# Minibinder design against a clostridial HicB-like antitoxin

The target was a HicB-like antitoxin of toxin-antitoxin system domain-containing protein from Clostridia.

Target sequence: MVYVFPAIFTPVENGYAIRFPDLPGTNSQGSNLANAIYMARDALATWLDYLMDEKAVIPTPSKAKDISLEDGQFSTMIDIDMTAYRRHKNSKAVKKTLSIPSWLNEEAEAQNVNFSAILQDALKEHLGIQTSEK

Starting binder: SAERDAEVRAYADKHFPDAAELARRLGLNPAVVREQILFYVAHAYDIMMNDDLSVDEKVRKIENLGEFIAEKMPGFADRFRGFLDEMIELIRQ

Structure prediction before any mutation:
């Protein structure tokens, strides 16, 4: 699902401060405009991800006409595809520390078994997740 | 409320007395850092005060917030740890 929120950019000594009026947990800063837009989208994505994990309410975005700006500030709409963001985040490998019987470990090592690959295949089979064919 | 806002500011001042100096040393804007600190302190405070949550749920949420903050503001992680540990102690009273 794509989310769109207004962000307010305030010029500061070495770049921009960024604030989302509807999402106070997203305050951030960037060293120039391009970096500030990147930091704004990252802050939006990470905070929305946190709210989703906590099953918290995601606020309704303010309308552009309701945003008040001080001299020197500007606003723009920042978008994020949270489905794509969370899919990419969840594809990263994690480490798991496990114990197996020593006899099984010795036999697996003697055959040069790839423990990670076998574990992943076994988990996919148990969960009913279809693996890709060659 | 005014009482909530006063308590949030008090916790922020207690646990982050050097925030502006530390922000400058880290190359961060002190006003941006102050606003972020106030928000996270308020978020943790609101979890603690939420009567709809059990003690275990409050502690889990504070721990998850702590993990998020440590990644987002690594230069302030130790100070946030001290604050969040105090919140957990109050929750368990």
């Amino acid at each position: 699902m794509v989310y769109v929120f207004p962000a307010i950019f305030t010029p500061v000594e070495n770049g921009y401060a960024i604030r989302f009026p509807d999402l106070p947990g997203t305050n951030s800063q960037g060293s120039n405009l391009a970096n500030a837009i990147y930091m704004a989208r990252d802050a939006l994505a990470t905070w929305l991800d946190y709210l989703m994990d906590e099953k918290a309410v995601i606020p309704t975005p303010s309308k552009a006409k309701d945003i008040s700006l001080e001299d020197g500030q500007f606003s723009t709409m920042i978008d994020i595809d949270m489905t794509a963001y969370r899919r990419h985040k969840n594809s990263k490998a994690v480490k798991k520390t496990l114990s197996i019987p020593s006899w099984l470990n010795e036999e697996a090592e003697a055959q040069n078994v790839n423990f990670s690959a076998i574990l992943q295949d076994a988990l996919k089979e148990h969960l009913g997740i279809q693996t890709s064919e060659k | 409320s005014a009482e909530r806002d006063a308590e949030v500011r008090a916790y922020a001042d207690k646990h982050f007395p050097d925030a502006a100096e530390l922000a400058r040393r880290l190359g961060l804007n002190p006003a941006v850092v102050r606003e972020q600190i106030l928000f996270y302190v308020a978020h943790a405070y609101d979890i603690m005060m939420n009567d709809d949550l059990s003690v275990d749920e409050k502690v889990r949420k504070i721990e998850n917030l702590g993990e998020f903050i440590a990644e987002k503001m690594p230069g302030f992680a130790d100070r946030f740890r001290g604050f969040l540990d105090e919140m957990i102690e109050l929750i368990r009273q």

All structures and binding effects described here came from computation, and none was measured.

## The binder loop and the contacts around target Trp47 and Tyr50

Trial 1 made the substitution L28K, a predicted loss for binding relative to the starting design. In the binder's loop, Leu28 had rested against target Gln29, which lysine only grazed. Binder Val32 also came away from target Ala17 and Ser28, suggesting that leucine helped seat this edge of the interface.

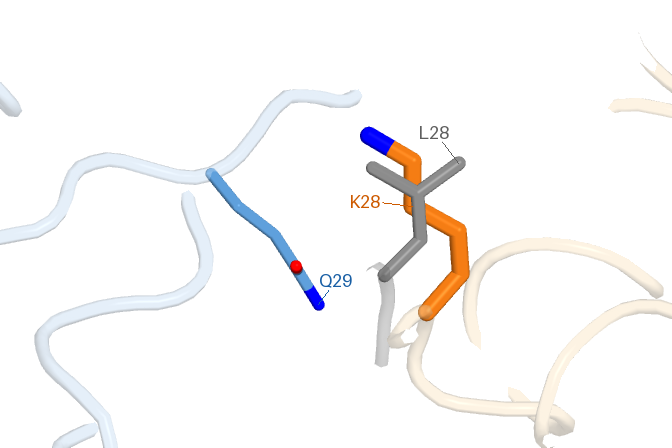
L28K beside target Gln29, with the old side chain gray, the new one orange and the target residue blue. These views use one predicted model apiece and draw its polar contacts as dashes; the text counts only contacts that most of the models share.

In trial 2, predicted binding strength for L28S was lower than for the working design, still the starting sequence. The small serine made no lasting target contact, binder Asn29 lost its backbone hydrogen bond to target Gln29, and binder Val32 again lost its packing. New contacts from binder Tyr40 to target Gly25 and Trp47 apparently did not compensate.

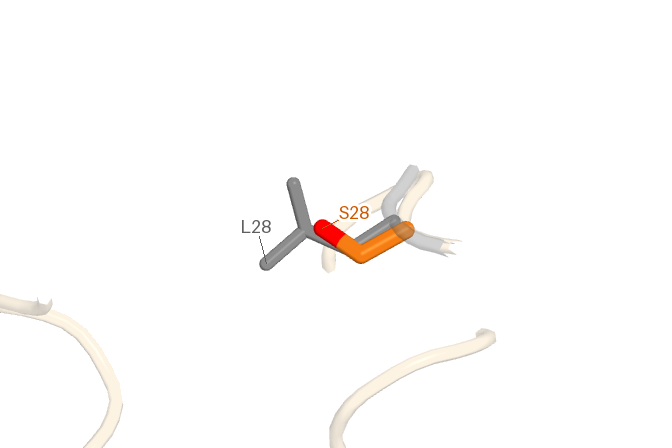
L28S, with the old binder overlaid on the new pose and no target residue near enough to draw.

Trial 3, F68W in helix 4, weakened predicted affinity. Binder Phe68 had lain against Thr46, Trp47 and Tyr50 on a target helix, whereas tryptophan kept only Trp47. The larger ring seemed to fit less well in this version of the binder.

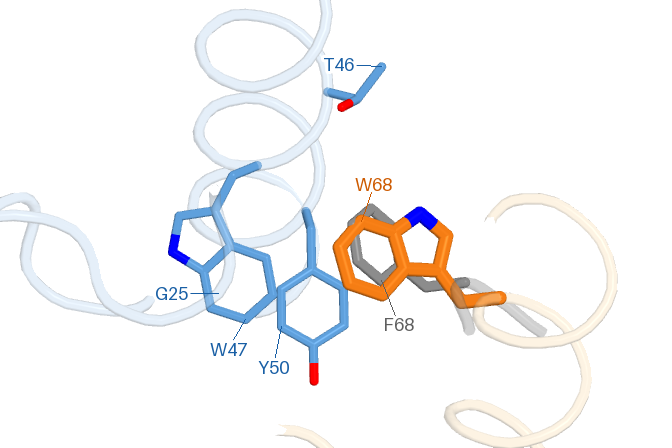
F68W with target Gly25, Thr46, Trp47 and Tyr50.

Trial 4 paired K61Y with L65W in helix 4 and was a heavy loss for predicted binding. Binder Lys61 had formed a salt bridge with target Glu54, and binder Leu65 had touched target Tyr50. The variant could not be placed reliably on the target, so the lost charge and added bulk remained only possible causes.

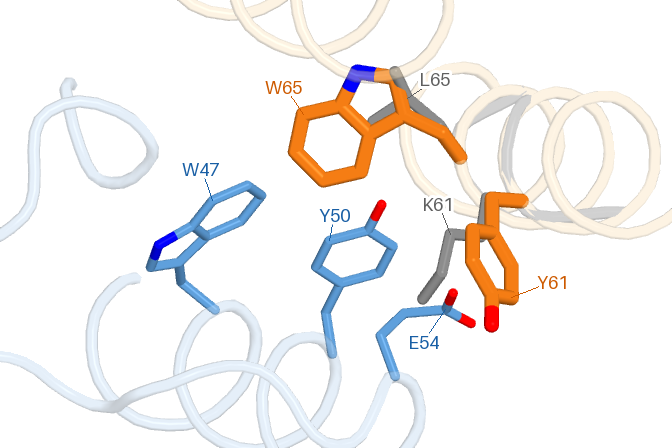
K61Y and L65W overlaid on the earlier pose, with target Trp47, Tyr50 and Glu54.

In trial 5, modelled binding for H43F fell below that of the working design. His43, in binder helix 3, had leaned on target Trp47 and hydrogen-bonded to target Tyr50. Phenylalanine touched both rings but could not supply that bond, which probably accounted for the drop.

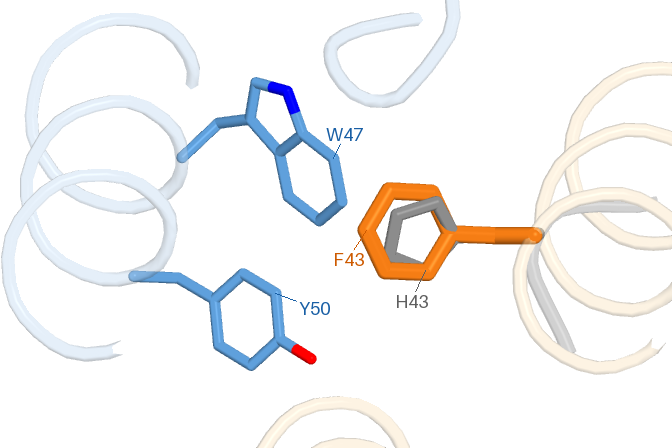
H43F with target Trp47 and Tyr50.

Trial 6, combining L28Y in the loop with V32A in helix 3, lowered expected affinity. Tyrosine did not keep leucine's contact with target Gln29, and alanine merely brushed target Asn27 where valine had met Ala17 and Ser28. The binder shifted, gaining contacts with target Pro24 and Gly25 but losing hydrogen bonds from its own Asn29 and Gln36. Neither substitution could be blamed alone.

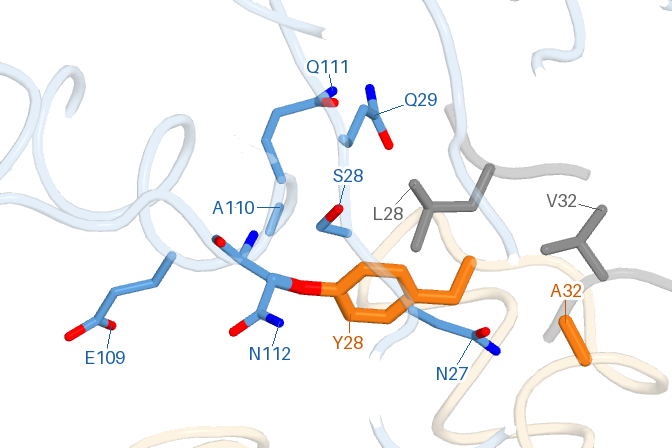
L28Y and V32A, with target residues including Asn27, Ser28 and Gln29.

Trial 7, N29D, counted as a predicted loss. The backbone of binder Asn29 had hydrogen-bonded to target Gln29, but aspartate held no stable contact, and binder Val32 left target Ala17 and Ser28. Since both residues offer the same backbone, the new charge may have acted by displacing the loop.

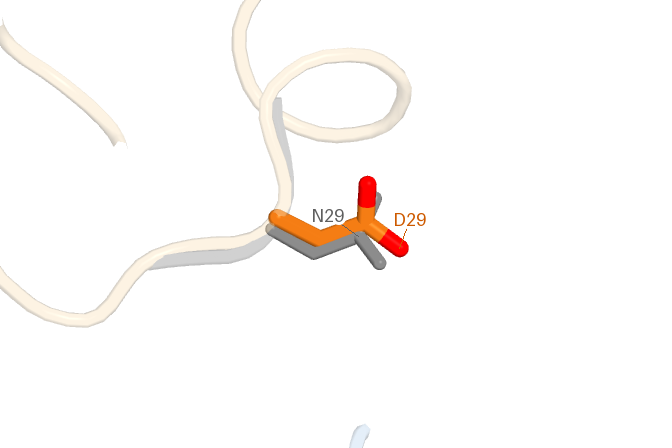
N29D, with the old binder overlaid on the new pose and no target residue within drawing range.

In trial 8, computed binding for F39V with L65H was far weaker than for the working design. Phe39 in binder helix 3 had spanned target Pro24, Gly25 and Trp47, while valine reached only Pro24. Histidine kept little of leucine's contact with target Tyr50. Thinner packing at both sites likely outweighed a new contact between binder Asn29 and target Val12.

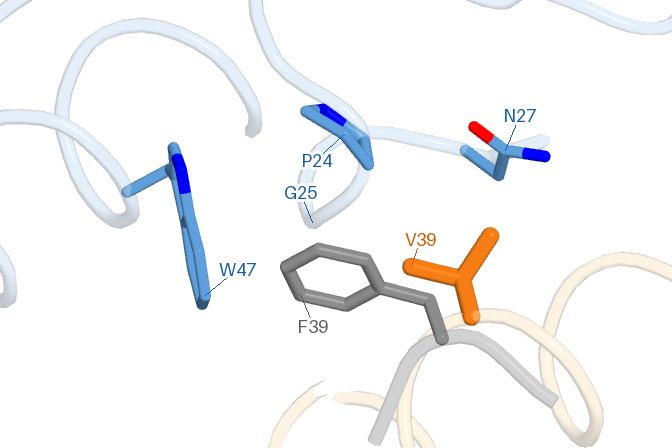
F39V with target Pro24, Gly25, Asn27 and Trp47.

Trial 9, L65R, reduced predicted affinity. Arginine reached target Trp47 as well as Tyr50, and binder Asn29 met target Val12, but binder His43 lost its hydrogen bond to Tyr50. That loss, or the cost of partly burying a charge, may have outweighed the extra contact.

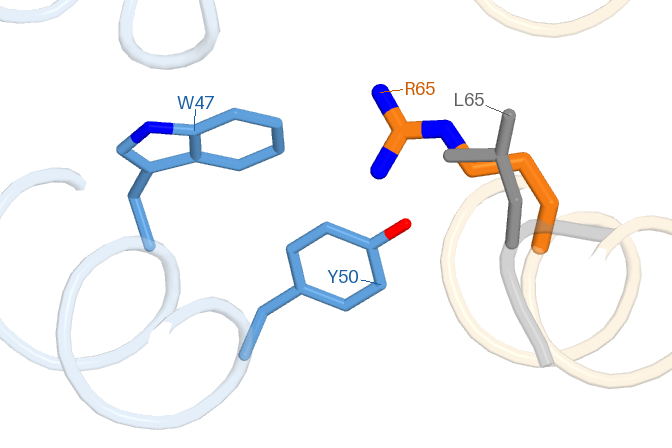
L65R with target Trp47 and Tyr50.

## The target's Pro24–Asn27 loop and binder helices 1, 3 and 4

Trial 10, E35Y in helix 3, was a predicted win for binding and entered the working design. Binder Glu35 had hydrogen-bonded to target Asn27, and tyrosine lay against that residue instead. A ring may have covered this uncharged part of the target loop more favorably than a carboxylate, which is costly to take out of water.

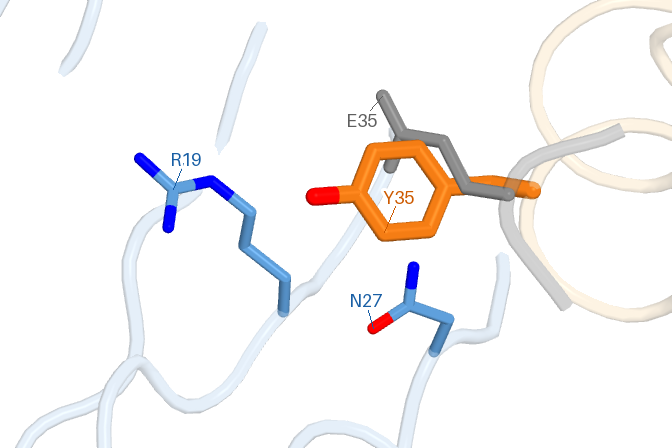
E35Y with target Arg19 and Asn27.

In trial 11, predicted binding for R9Q exceeded that of the working design, and the substitution was kept. Neither arginine nor glutamine at this helix 1 position had a persistent target contact, and binder His43 lost its packing against target Trp47. The contacts did not explain the gain.

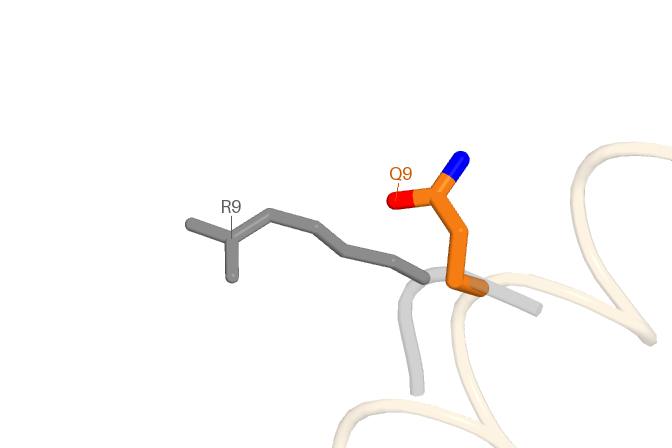
R9Q, with no target residue close enough to show.

Trial 12, Q36L in helix 3, weakened modelled affinity. Leucine still touched target Asn27 but could not reproduce glutamine's hydrogen bond to its backbone, a plausible cause of the decline. Binder Tyr35 gained contacts with target Pro24, while binder Val32 left target Ala17 and Gln29. Binder Lys72 traded a salt bridge with target Asp42 for a hydrogen bond to the Asn27 backbone.

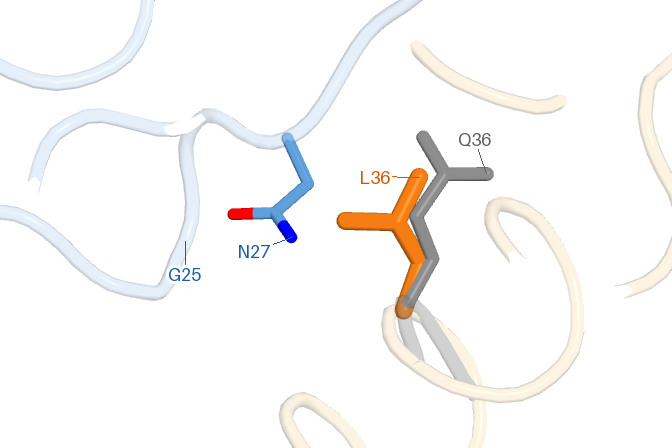
Q36L with target Gly25 and Asn27, the old binder overlaid on the new pose.

Trial 13 combined F39D with L65F, a predicted win that carried both forward. Aspartate gave up phenylalanine's contact with target Trp47 but stayed against Pro24 and Gly25, adding hydrogen bonds to the Gly25 backbone and target Asn27. Binder Phe65 reached target Trp47 as well as Tyr50. Binder Tyr40 also met Gly25, and binder His43 regained Trp47. The pair may have divided the work between polar loop and aromatic patch, though neither was tested alone.

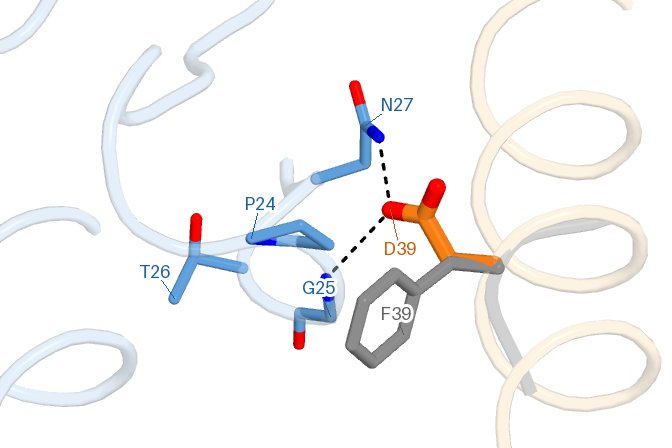
F39D with target Pro24, Gly25, Thr26 and Asn27, the old binder overlaid on the new pose.

## Binder helix 3 along the target's loop and strands

In trial 14, computed binding for Y40F was about level with the working design, which kept Tyr40. Either ring sat against target Gly25, so the hydroxyl appeared to contribute little.

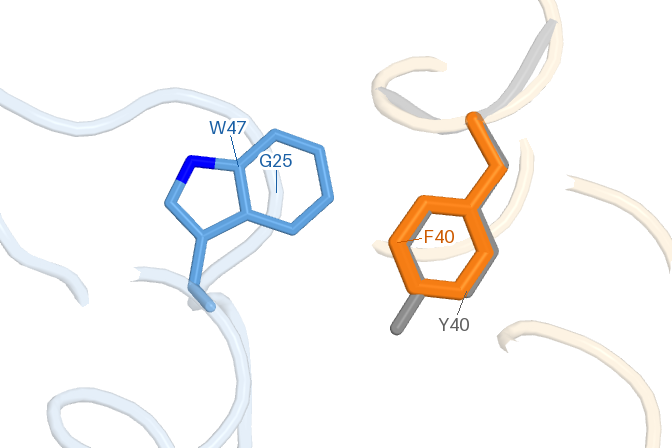
Y40F with target Gly25 and Trp47, the old binder overlaid on the new pose.

Trial 15, Y40R, lowered predicted affinity. Arginine only skimmed target Gly25 and Asn27, although binder Lys72 gained packing against target Thr46. Glycine leaves the backbone exposed, and a flat ring probably covered it better than a flexible, charged chain.

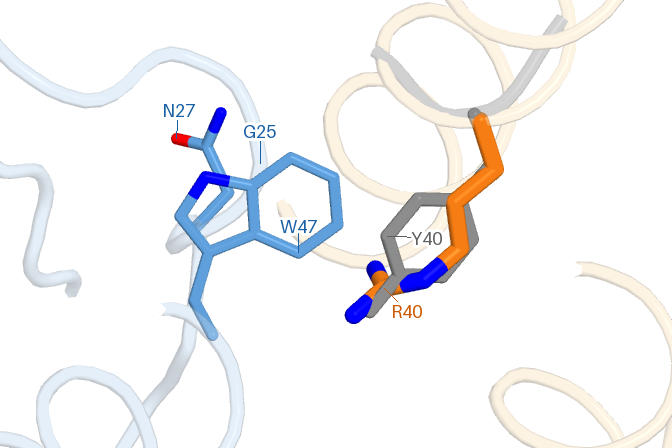
Y40R with target Gly25, Asn27 and Trp47.

Trial 16, Y35F with D39P, was a loss for modelled binding. Binder Phe35 stayed against target Asn27 and bonded to it through its own backbone. Proline kept aspartate's packing with target Pro24 and Gly25 but none of its hydrogen bonds, and may have strained the helix. Binder Gln36 gained contact with Gly25, while binder Leu28 and Val32 left target Gln29 and Ala17, respectively. The substitutions' effects could not be separated.

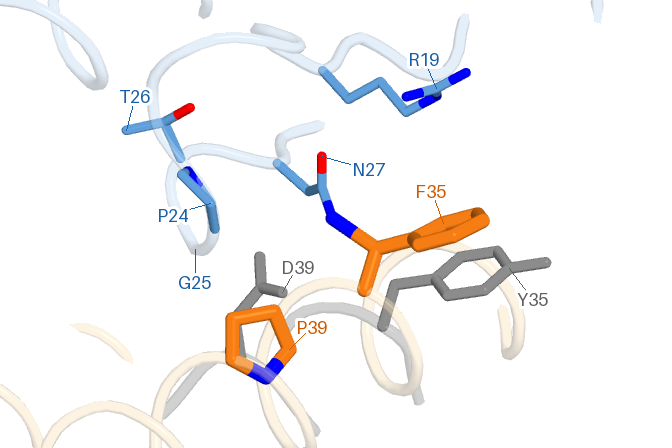
Y35F and D39P with target Arg19 and Pro24 through Asn27.

In trial 17, expected binding for V32Q roughly matched the working design, and Val32 stayed. Valine had nestled against target Ala17, Ser28 and Gln29. Glutamine kept Ala17 and hydrogen-bonded to the target backbone at Ile18 and Ser28, while binder Gln36 added bonds to target Gly25 and Asn27. These bonds perhaps only repaid the lost packing and the cost of burying polar groups.

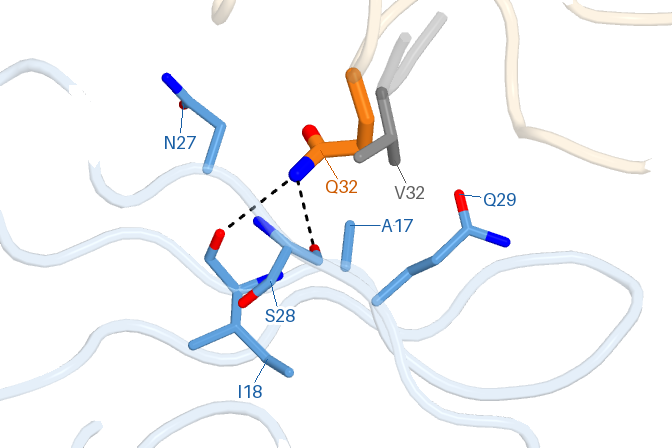
V32Q with target Ala17, Ile18, Asn27, Ser28 and Gln29.

## Binder position 68 and the loop beside target Gln29

Trial 18, F68N, sharply weakened predicted affinity. Asparagine hardly reached target Thr46 and Tyr50 and lost Trp47, although binder Ile69 moved against all three. Binder Lys61 lost a hydrogen bond to the backbone of target Glu54, and binder Lys72 lost its salt bridge to target Asp42. A small polar group seemed unable to replace the ring on this largely nonpolar surface.

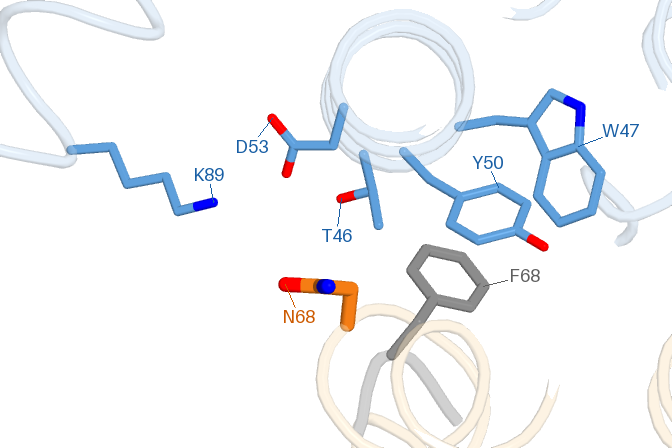
F68N with target residues including Thr46, Trp47 and Tyr50.

Trial 19, L28R with F68W, was neutral for predicted binding and was not adopted. Arginine kept leucine's contact with target Gln29 and added a hydrogen bond. Tryptophan, unlike in trial 3, covered target Thr46, Trp47 and Tyr50, and it also bonded to the Thr46 backbone. Changed neighbors in the binder may have accommodated the larger ring, or the two substitutions may have offset each other.

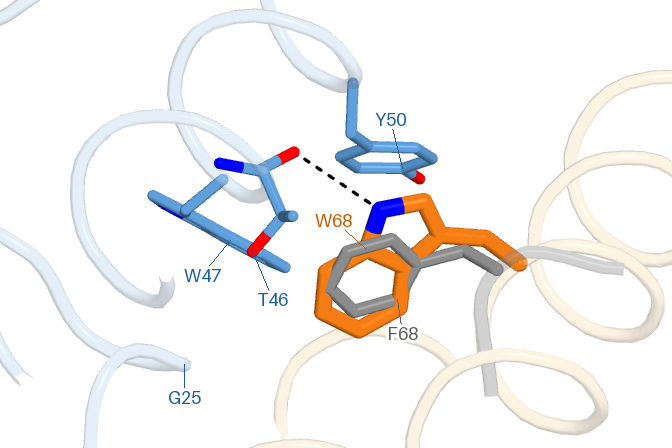
F68W with target Gly25, Thr46, Trp47 and Tyr50.

## The whole interface

The best design came from trial 13 and carried R9Q, E35Y, F39D and L65F. It was predicted to bind far better than the start, with a confidently modelled interface.

Final binder: SAERDAEVQAYADKHFPDAAELARRLGLNPAVVRYQILDYVAHAYDIMMNDDLSVDEKVRKIENFGEFIAEKMPGFADRFRGFLDEMIELIRQ

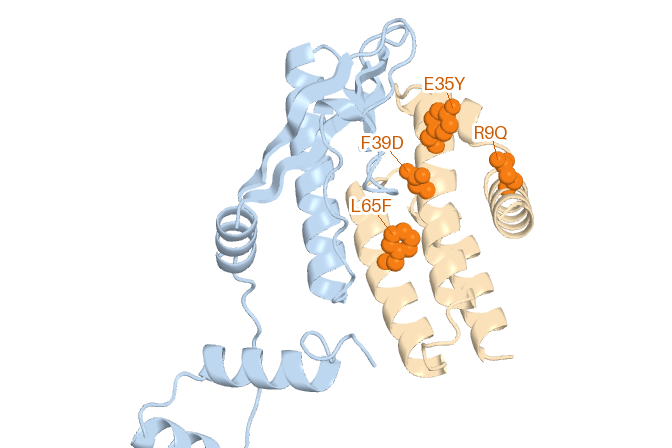
The final complex, with the target pale blue, the binder pale orange and side chains that differ from the start as orange spheres.

Against the target helix, the predictions favored aromatic cover for Thr46, Trp47 and Tyr50 from binder Phe65 and Phe68, with binder His43 hydrogen-bonding to Tyr50. Binder Arg60, Lys61 and Asn64 engaged target Glu54, and binder Lys72 paired with target Asp42, though none of these four was changed alone.

Along the target's Pro24–Asn27 loop, they favored rings at binder positions 35 and 40 and hydrogen-bonding side chains at 36 and 39, with Asp39 supported only alongside Phe65. Near target Gln29, they favored keeping binder Leu28 and Asn29, with valine or glutamine at 32.

On the binder, the predictions argued against lysine or serine at 28, aspartate at 29, arginine at 40 or 65, nonpolar replacements for Gln36 or His43, and especially a small polar residue at 68. The pairs K61Y with L65W and F39V with L65H were also strongly disfavored.